# Tuning an antibody Fv against Imm1

The target is the immunity protein Imm1 from Amycolatopsis mediterranei.

Target sequence: MVALDIWYRQAGPDNTHPEGATTTVDTVDELNNFIDEVLDETEGYAVPPMIQVAVSGDYNAPVLDVGLGPEYGFIQCLSADGGWSLGDAKCTGHVTYDYMAHAREIPANAEIPLEQVRVAMEQFLTTGTKPKAISWQQPADA

Starting Fv, numbered sequentially along each chain: VH: DVQLQESGPGLVKPSQSLSLTCSVTGYSVTSVGGWNWIRQFPGNKLEWMGYIEYYGKTEYNPSLKNRVSITRDTSKNQFFLKLNSVTAEDTARYYCTRVFAGKAYWGQGTLVTVSA VL: DIVMTQSQKFMSTSVGDRVSITCKASQNIYNFLAWYQQKPGQSPKLLIYSASSRHTGVPDRFTGSGSGTDFTLTINNMKSEDLADYFCQQLASIPWTFGAGTKLELK

Backbone model:
């Protein structure tokens, strides 16, 4: 069990953090509450948000980019042996996520059901390592 | 608060490389978000040149690929621009910037003239 | 590349006026648009991000509107300190391109 540092779009007009300060979670309840807050704040948005997640105090652990849409999201593991989550391998093209007022294009076949994102994030909190609860794309054939 | 300051030679000869330093205070260059170089030509046209993110990922304006590189030195809290094979058309005011979470910080800019 | 068009290069205005500056994207950029103000001898300053969100400290007489391809910056109750160049920038697709700018001048 580790702690996660999470960077998220400055949510709503009431956010007073000037530098996009991190939120730290170290329990499953805190993690799930944070995900729920992001989804609630971005309900109805044309472009869903993404967050960036690191293991607190462990610079050797992977960093995750995580998409949080109402039905789907994605995970990208930014380690040397990382990659994109694998959803429907037959999907082509890209989908757009909102990274702090900047668009990020991700492969459409990287989108997975939101519940799989939640399970993977709980595993990341538990282990501090690349989640095994989801499928990952392979280079060249993904 | 966050402050960015450009430094480097103000005069560069054609065919040489332009090298600039952005010194950052009040925040770490390893922070999440992008650290950018933007230039403004005579006549006020603005051009985004590229960025570097906290884990070293870079993206460049395709019009400048092959000539531009952006690097950093996290121990000095600095990031750098190198532009190769310059011509008079690269004469501009060069800014380093940070844009993240609805905040934008710009340096004062440094004028670089490319002339024989 | 996404082309950002500010069709008016110059606009003549008077103190107290309502001024609207337009910016058109060559393709859908959703709300990934920023507006900047630049006064002579200064670096650009962010006014609006995400098409309509004011940067901290920006007076509420500045409003941003639009989505998709057509965007507007409106200045209500124009003040002499608002005389400047105004640029839009899209943040939807690399390279993050700017409009050519609109300069506000006194009549």
């Amino acid at each position: 069990m580790v702690a996660l540092d999470i960077w998220y779009r400055q949510a709503g007009p009431d956010n007073t953090h000037p530098e996009g300060a991190t939120t730290t979670v170290d329990t499953v309840d805190e993690l799930n509450n944070f995900i729920d807050e992001v989804l609630d704040e971005t309900e109805g948005y044309a472009v869903p948000p993404m967050i960036q997640v690191a293991v607190s105090g462990d610079y050797n652990a992977p960093v995750l980019d995580v998409g949080l849409g109402p039905e789907y999201g994605f995970i990208q593991c930014l380690s040397a042996d990382g990659g994109w989550s694998l959803g429907d391998a037959k999907c082509t093209g890209h989908v757009t996520y909102d990274y702090m007022a900047h668009a990020r294009e991700i492969p459409a076949n990287a989108e997975i059901p939101l519940e799989q994102v939640r399970v993977a994030m709980e595993q990341f909190l538990t282990t501090g390592t690349k989640p095994k609860a989801i499928s990952w794309q392979q280079p060249a054939d993904a | 608060d966050v402050q960015l300051q450009e430094s480097g030679p103000g005069l560069v000869k054609p065919s040489q490389s332009l090298s600039l330093t952005c010194s950052v205070t009040g925040y770490s260059v390893t922070s999440v978000g992008g650290w950018n170089w933007i230039r403004q030509f005579p006549g006020n046209k603005l051009e985004w040149m590229g960025y570097i993110e906290y884990y070293g990922k870079t993206e460049y304006n395709p019009s400048l690929k092959n000539r531009v590189s952006i690097t950093r030195d996290t121990s000095k809290n600095q990031f750098f621009l190198k532009l190769n094979s310059v011509t008079a058309e690269d004469t501009a005011r060069y800014y380093c910037t940070r844009v993240f979470a609805g905040k934008a910080y710009w340096g004062q800019g440094t004028l670089v003239t490319v002339s024989a | 590349d996404i082309v950002m068009t500010q069709s008016q290069k110059f606009m003549s205005t008077s103190v107290g006026d309502r001024v609207s500056i337009t910016c058109k994207a060559s393709q859908n950029i959703y709300n990934f648009l920023a507006w900047y103000q630049q006064k002579p001898g200064q670096s650009p300053k962010l006014l609006i991000y995400s098409a309509s969100s004011r940067h901290t400290g920006v007076p509420d007489r500045f409003t941003g509107s639009g989505s998709g391809t057509d965007f507007t910056l409106t200045i209500n109750n124009m003040k002499s300190e608002d005389l400047a160049d105004y640029f839009c920038q899209q943040l939807a697709s690399i390279p993050w391109t700017f409009g050519a700018g609109t300069k506000l001048e006194l009549k």

Every structure and binding effect described here is computed, not measured.

## 1. Changes in CDR-H2, CDR-H3 and CDR-L3

Set against the starting design, our first baseline, the mutant with heavy-chain Y55R and R98E and light-chain L91A is predicted to underperform.

Heavy-chain R55 still lies against target L78, but brings a positive charge near target R104. Heavy-chain E98 loses a faint contact with target E19, while light-chain A91 keeps the leucine's partners. The pose moves, separating heavy-chain Y27 from target E19 and breaking the salt bridge from heavy-chain E53 to target R104. Charge repulsion may contribute.

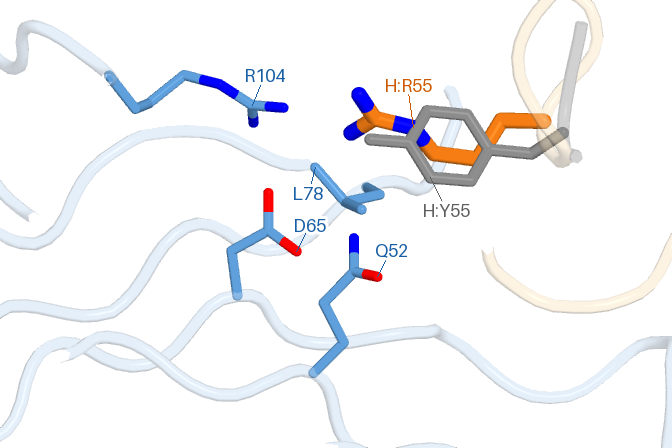
Heavy-chain Y55R near target L78 and R104, with the old side chain gray, the new one orange and the target's residues blue. Throughout, dashed lines are the polar contacts of just the one model drawn; only those that persist from model to model count as bonds in the text.

## 2. Side-chain size in CDR-H1 and CDR-H2

Heavy-chain G33V and Y54A give a predicted gain in affinity.

Glycine 33 only grazes target Y99, whereas valine supplies a nonpolar side chain that rests against it. Alanine 54 keeps the tyrosine's contact with target V63, so that contact needs no ring. Next door, heavy-chain Y55 gains packing with target S79. A closer fit is plausible, though neither change can be credited alone. Both carry forward into the baseline.

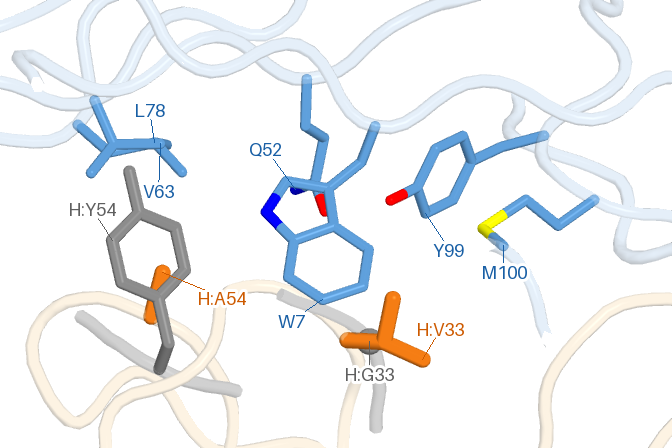
Heavy-chain G33V and Y54A near target V63 and Y99, with the old binder laid onto the new pose.

## 3. Changes in CDR-H3, CDR-L2 and CDR-L3

Relative to the new baseline, heavy-chain A101Y with light-chain T56P and L91N lowers predicted affinity.

The tyrosine keeps alanine's backbone hydrogen bond to target M100, adds a hydrogen bond to target R9 and packs more widely. Light-chain position 56 stays peripheral, and light-chain N91 retains its contacts with target H102 and A103. These contacts do not explain the loss: a busier interface need not be a better one.

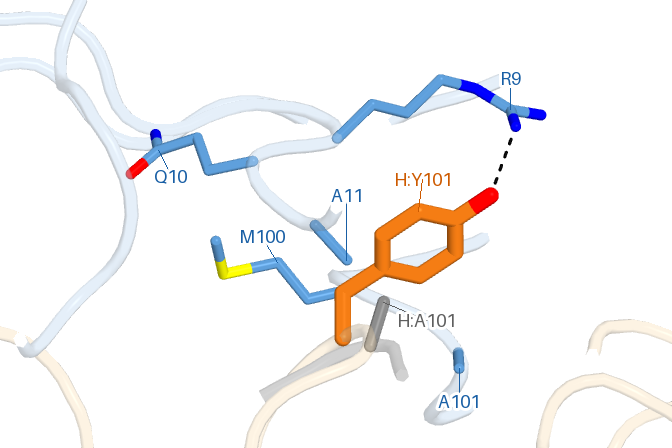
Heavy-chain A101Y beside target R9, M100 and A101.

## 4. Conservative changes in both chains

With heavy-chain K103R and light-chain F32Y in place, the binder is expected to fall short of the baseline.

In CDR-H3, lysine's salt bridge to target E19 gives way to a hydrogen bond from arginine to the backbone of target N15. In CDR-L1, tyrosine preserves phenylalanine's broad packing and adds a hydrogen bond to target D98. A hydroxyl must shed water to enter an interface, so that bond may not repay its cost, but either change could be responsible.

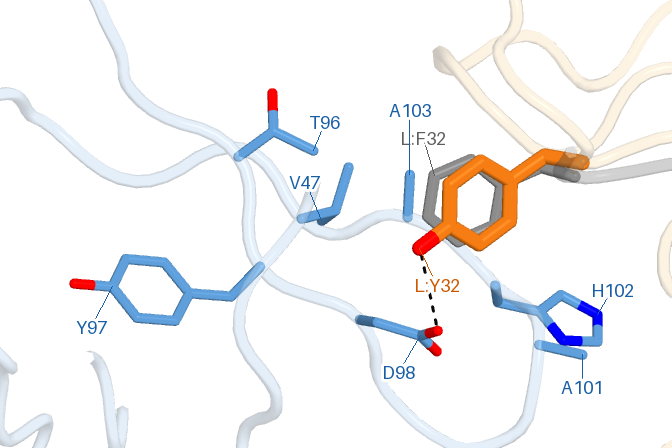
Light-chain F32Y among target V47, D98 and H102.

## 5. Changes in CDR-H1 and CDR-L3

In the mutant with heavy-chain V33L and light-chain L91E, predicted recognition of the target is far poorer.

Leucine 33 meets target Y99 as valine does. Glutamate 91 keeps the packing against target H102 and the backbone bond to target A103, and adds a hydrogen bond to the histidine. The contacts alone do not account for so large a drop. Partial burial of a charge, or crowding by the longer leucine, might.

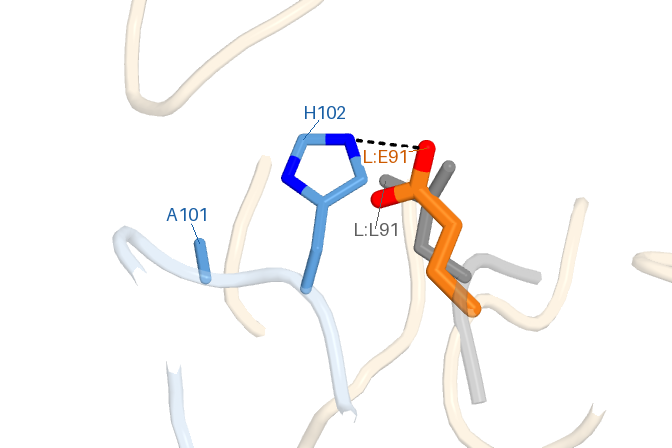
Light-chain L91E beside target A101 and H102.

## 6. Changes in CDR-H1, CDR-H3 and CDR-L1

Once heavy-chain V32T and V99W and light-chain F32A are introduced, the modelled interaction weakens sharply.

The mutant cannot be placed reliably on the target, so we reason from the baseline. There, heavy-chain V32 sits against target W7, Q52 and V63, and heavy-chain V99 just brushes target H102. Light-chain F32 covers target V47, D98 and A101 through A103. Removing that ring is a likely cost, although the polar threonine and bulky tryptophan may also matter.

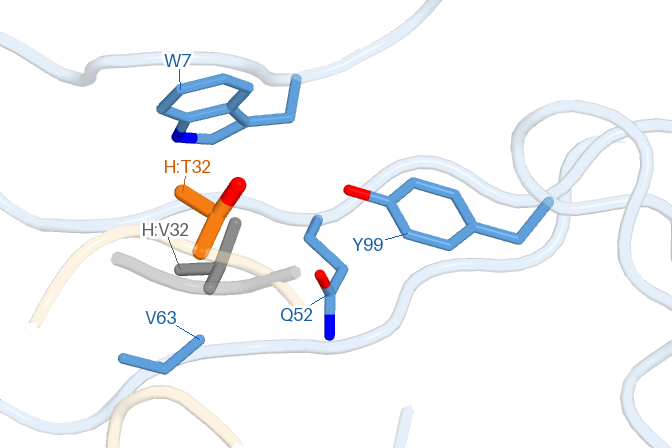
Heavy-chain V32T near target W7, Q52 and V63, with the mutant laid onto the earlier design's pose.

## 7. Polar side chains in place of rings

Compared with the baseline, the pair heavy-chain Y55N and light-chain F32D is predicted to do much worse.

Again, no trustworthy pose emerges. In the baseline, heavy-chain Y55 lies on target L78 and S79 and hydrogen-bonds to the backbone of target A80. Both changes remove aromatic packing surface, and aspartate would also put a negative charge near target D98 if the old pose held.

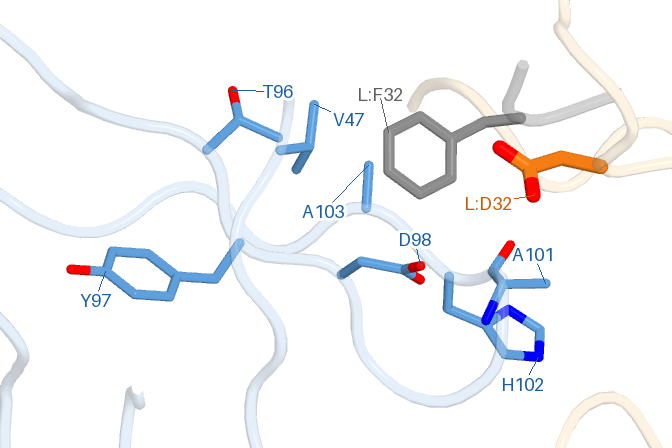
Light-chain F32D with target V47, D98 and H102.

## 8. Tryptophan, glycine and proline

The mutant with heavy-chain Y55W and K103G and light-chain Y30P shows a computed affinity gain.

In CDR-H2, tryptophan packs against target V63 as well as L78 and S79. Hydrogen bonds to the target backbone at A61 and L78 replace the one at A80. Glycine gives up the salt bridge to target E19, and proline, in CDR-L1, loses the contact with target V47, so neither interaction is indispensable here. Elsewhere, heavy-chain F100 reaches target R9, and light-chain Y49 takes over from light-chain F32 on target A101.

The larger ring is an appealing explanation, but it is not tested alone. All three changes join the baseline.

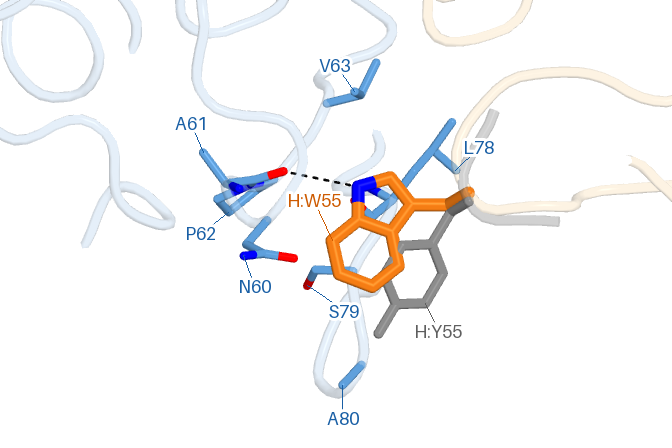
Heavy-chain Y55W among target A61, V63, L78 and S79.

## 9. Aromatic side chains in both chains

Against this updated baseline, heavy-chain R98F with light-chain Y49W and L91F greatly lowers predicted affinity.

Heavy-chain position 98 stops packing against target E19. Light-chain W49, a framework residue, stays on target A101. Light-chain F91 still meets target H102 but loses the backbone hydrogen bond to target A103. The binder shifts: heavy-chain K57 gains a salt bridge to target D65, while heavy-chain V32 leaves target Q52 and V63. The new rings may force a less suitable seating.

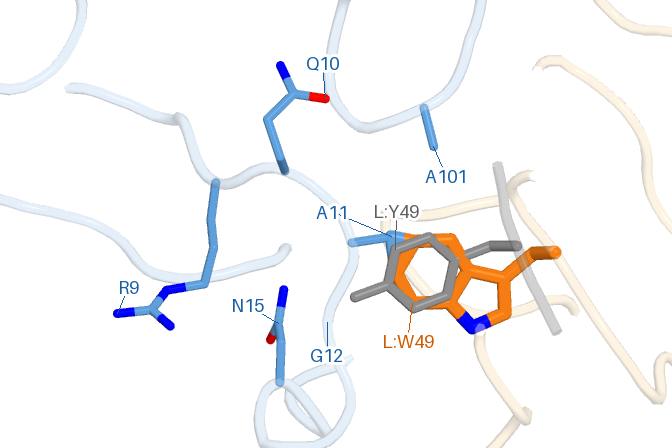
Light-chain Y49W near target Q10, A11 and A101.

## 10. Changes in CDR-H3 and CDR-L3

With heavy-chain R98E and Y105L and light-chain A92L in place, the binder is predicted to trail the baseline.

Both heavy-chain positions lose touch with the target loop bearing P18 and E19, while light-chain position 92 remains marginal. The pose moves, and heavy-chain W55 loses its hydrogen bond to target L78. As in mutant 1, swapping a base for an acid near target E19 may be unfavorable.

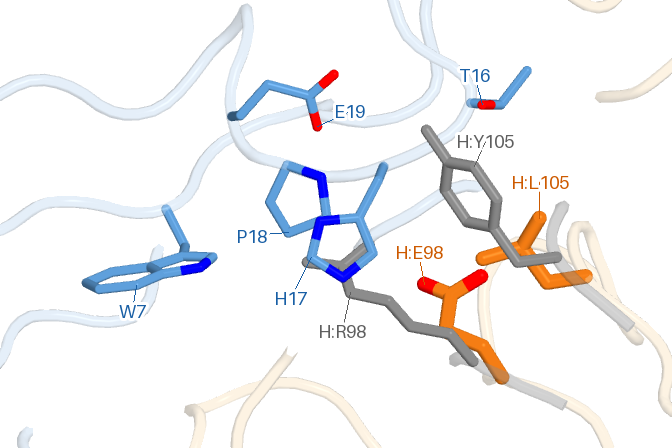
Heavy-chain R98E and Y105L near target P18 and E19.

## 11. Two hydroxyls and a leucine

In the mutant carrying heavy-chain V32T and F100L and light-chain A92S, modelled recognition is much poorer.

Threonine hydrogen-bonds to target W7 and Q52 but loses valine's contact with target V63. In CDR-H3, phenylalanine spans target R9, E19 and M100, whereas leucine meets only target Q10. The neighboring backbone bond from heavy-chain A101 to target M100 also disappears. The serine changes little, so lost heavy-chain packing is the likelier cause.

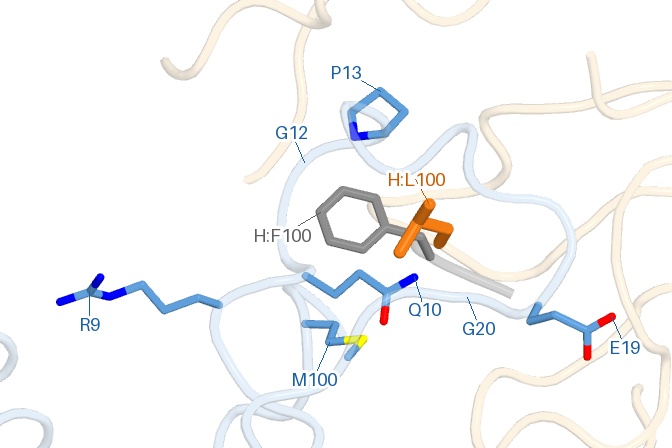
Heavy-chain F100L among target R9, Q10, E19 and M100.

## 12. Two bases and a glycine

Once heavy-chain F100K and A101R and light-chain Y49G are introduced, the predicted interaction becomes far weaker.

Lysine forms a salt bridge with target E19 but gives up the ring's packing. Arginine lies against target A11 and M100, and the backbone bond to M100 passes to heavy-chain G102. Light-chain G49 no longer reaches target A101. The new contacts apparently cannot make up for the missing rings.

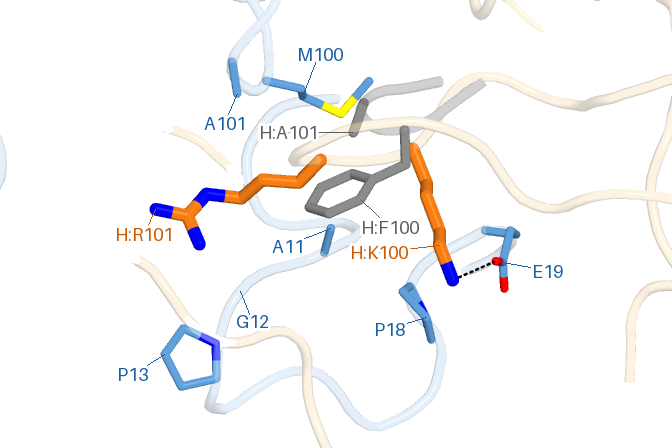
Heavy-chain F100K and A101R near target A11, E19 and M100.

## 13. Changes at three aromatic positions

Set beside the baseline, heavy-chain F100H with light-chain F32W and Y49D is predicted to underperform by a wide margin.

Histidine rests on target W7 instead of R9, E19 and M100. Tryptophan keeps the partners of light-chain F32 and adds target A101, which the aspartate now only skims. Lost packing at heavy-chain 100 and light-chain 49 could explain the result, though the larger ring may have its own cost.

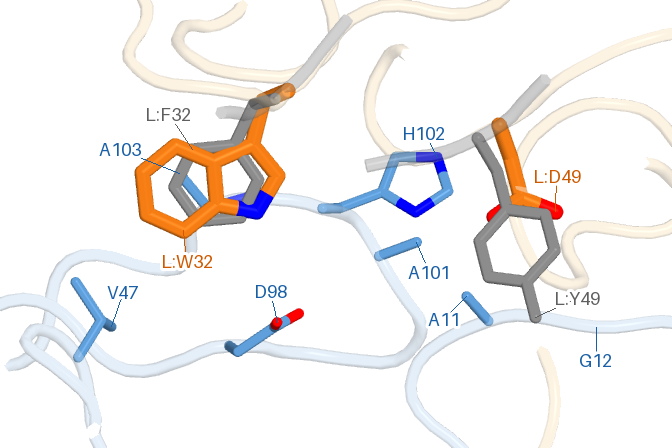
Light-chain F32W and Y49D near target A11, V47, D98 and A101.

## 14. Redistributing charge

Heavy-chain R98T with light-chain Y49R and T56E gives a predicted loss of affinity.

Threonine loses the contact with target E19. Arginine leaves target A101 to hydrogen-bond with the backbone of target Q10 and A11, and glutamate picks up target T16. Meanwhile, heavy-chain F100 loses target R9, and heavy-chain A101 loses its backbone bond to target M100. The new contacts seem not to offset the disturbance to CDR-H3, and the baseline stands.

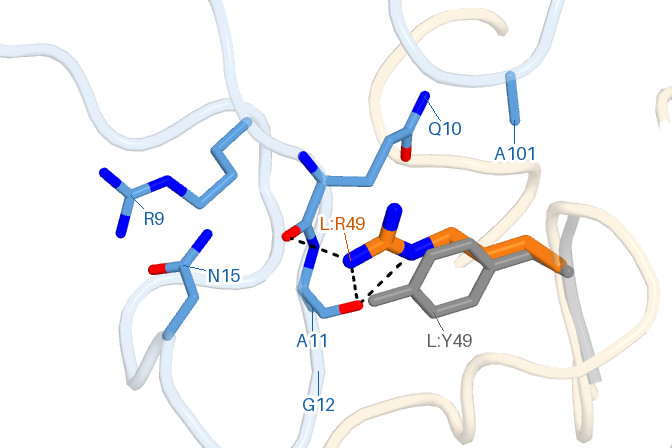
Light-chain Y49R beside target Q10, A11 and A101.

## The resulting design and what Imm1 wants

The best design is mutant 8, which carries heavy-chain G33V, Y54A, Y55W and K103G and light-chain Y30P. It is predicted to bind far better than the start, and its interface is modelled with confidence.

Final sequence: VH: DVQLQESGPGLVKPSQSLSLTCSVTGYSVTSVVGWNWIRQFPGNKLEWMGYIEAWGKTEYNPSLKNRVSITRDTSKNQFFLKLNSVTAEDTARYYCTRVFAGGAYWGQGTLVTVSA VL: DIVMTQSQKFMSTSVGDRVSITCKASQNIPNFLAWYQQKPGQSPKLLIYSASSRHTGVPDRFTGSGSGTDFTLTINNMKSEDLADYFCQQLASIPWTFGAGTKLELK

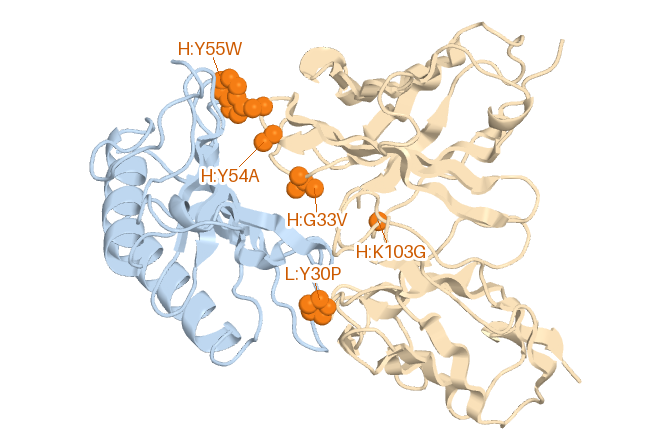
The final complex, with the target pale blue, the binder pale orange and side chains that differ from the start as orange spheres.

Because every mutant combines changes, preferences at single positions are inferences. Against the target's strands at W7, Q52, V63 and L78, the predictions favor compact nonpolar heavy-chain residues, V32, V33 and A54, alongside the large ring of W55. Toward the target's loops at R9, E19 and M100, they favor keeping heavy-chain R98 and F100, with a small A101 making a backbone hydrogen bond.

On the light chain, they favor F32 over target V47 and D98, Y49 against target A101, and L91 against target H102, where the untested light-chain W96 also sits. Every mutant that alters light-chain 32, 49 or 91 is predicted to bind less well.

The predictions discourage an acid at heavy-chain 98, more positive charge near target R104, and trading well-seated nonpolar side chains for polar ones, even when the trade brings a new hydrogen bond or salt bridge.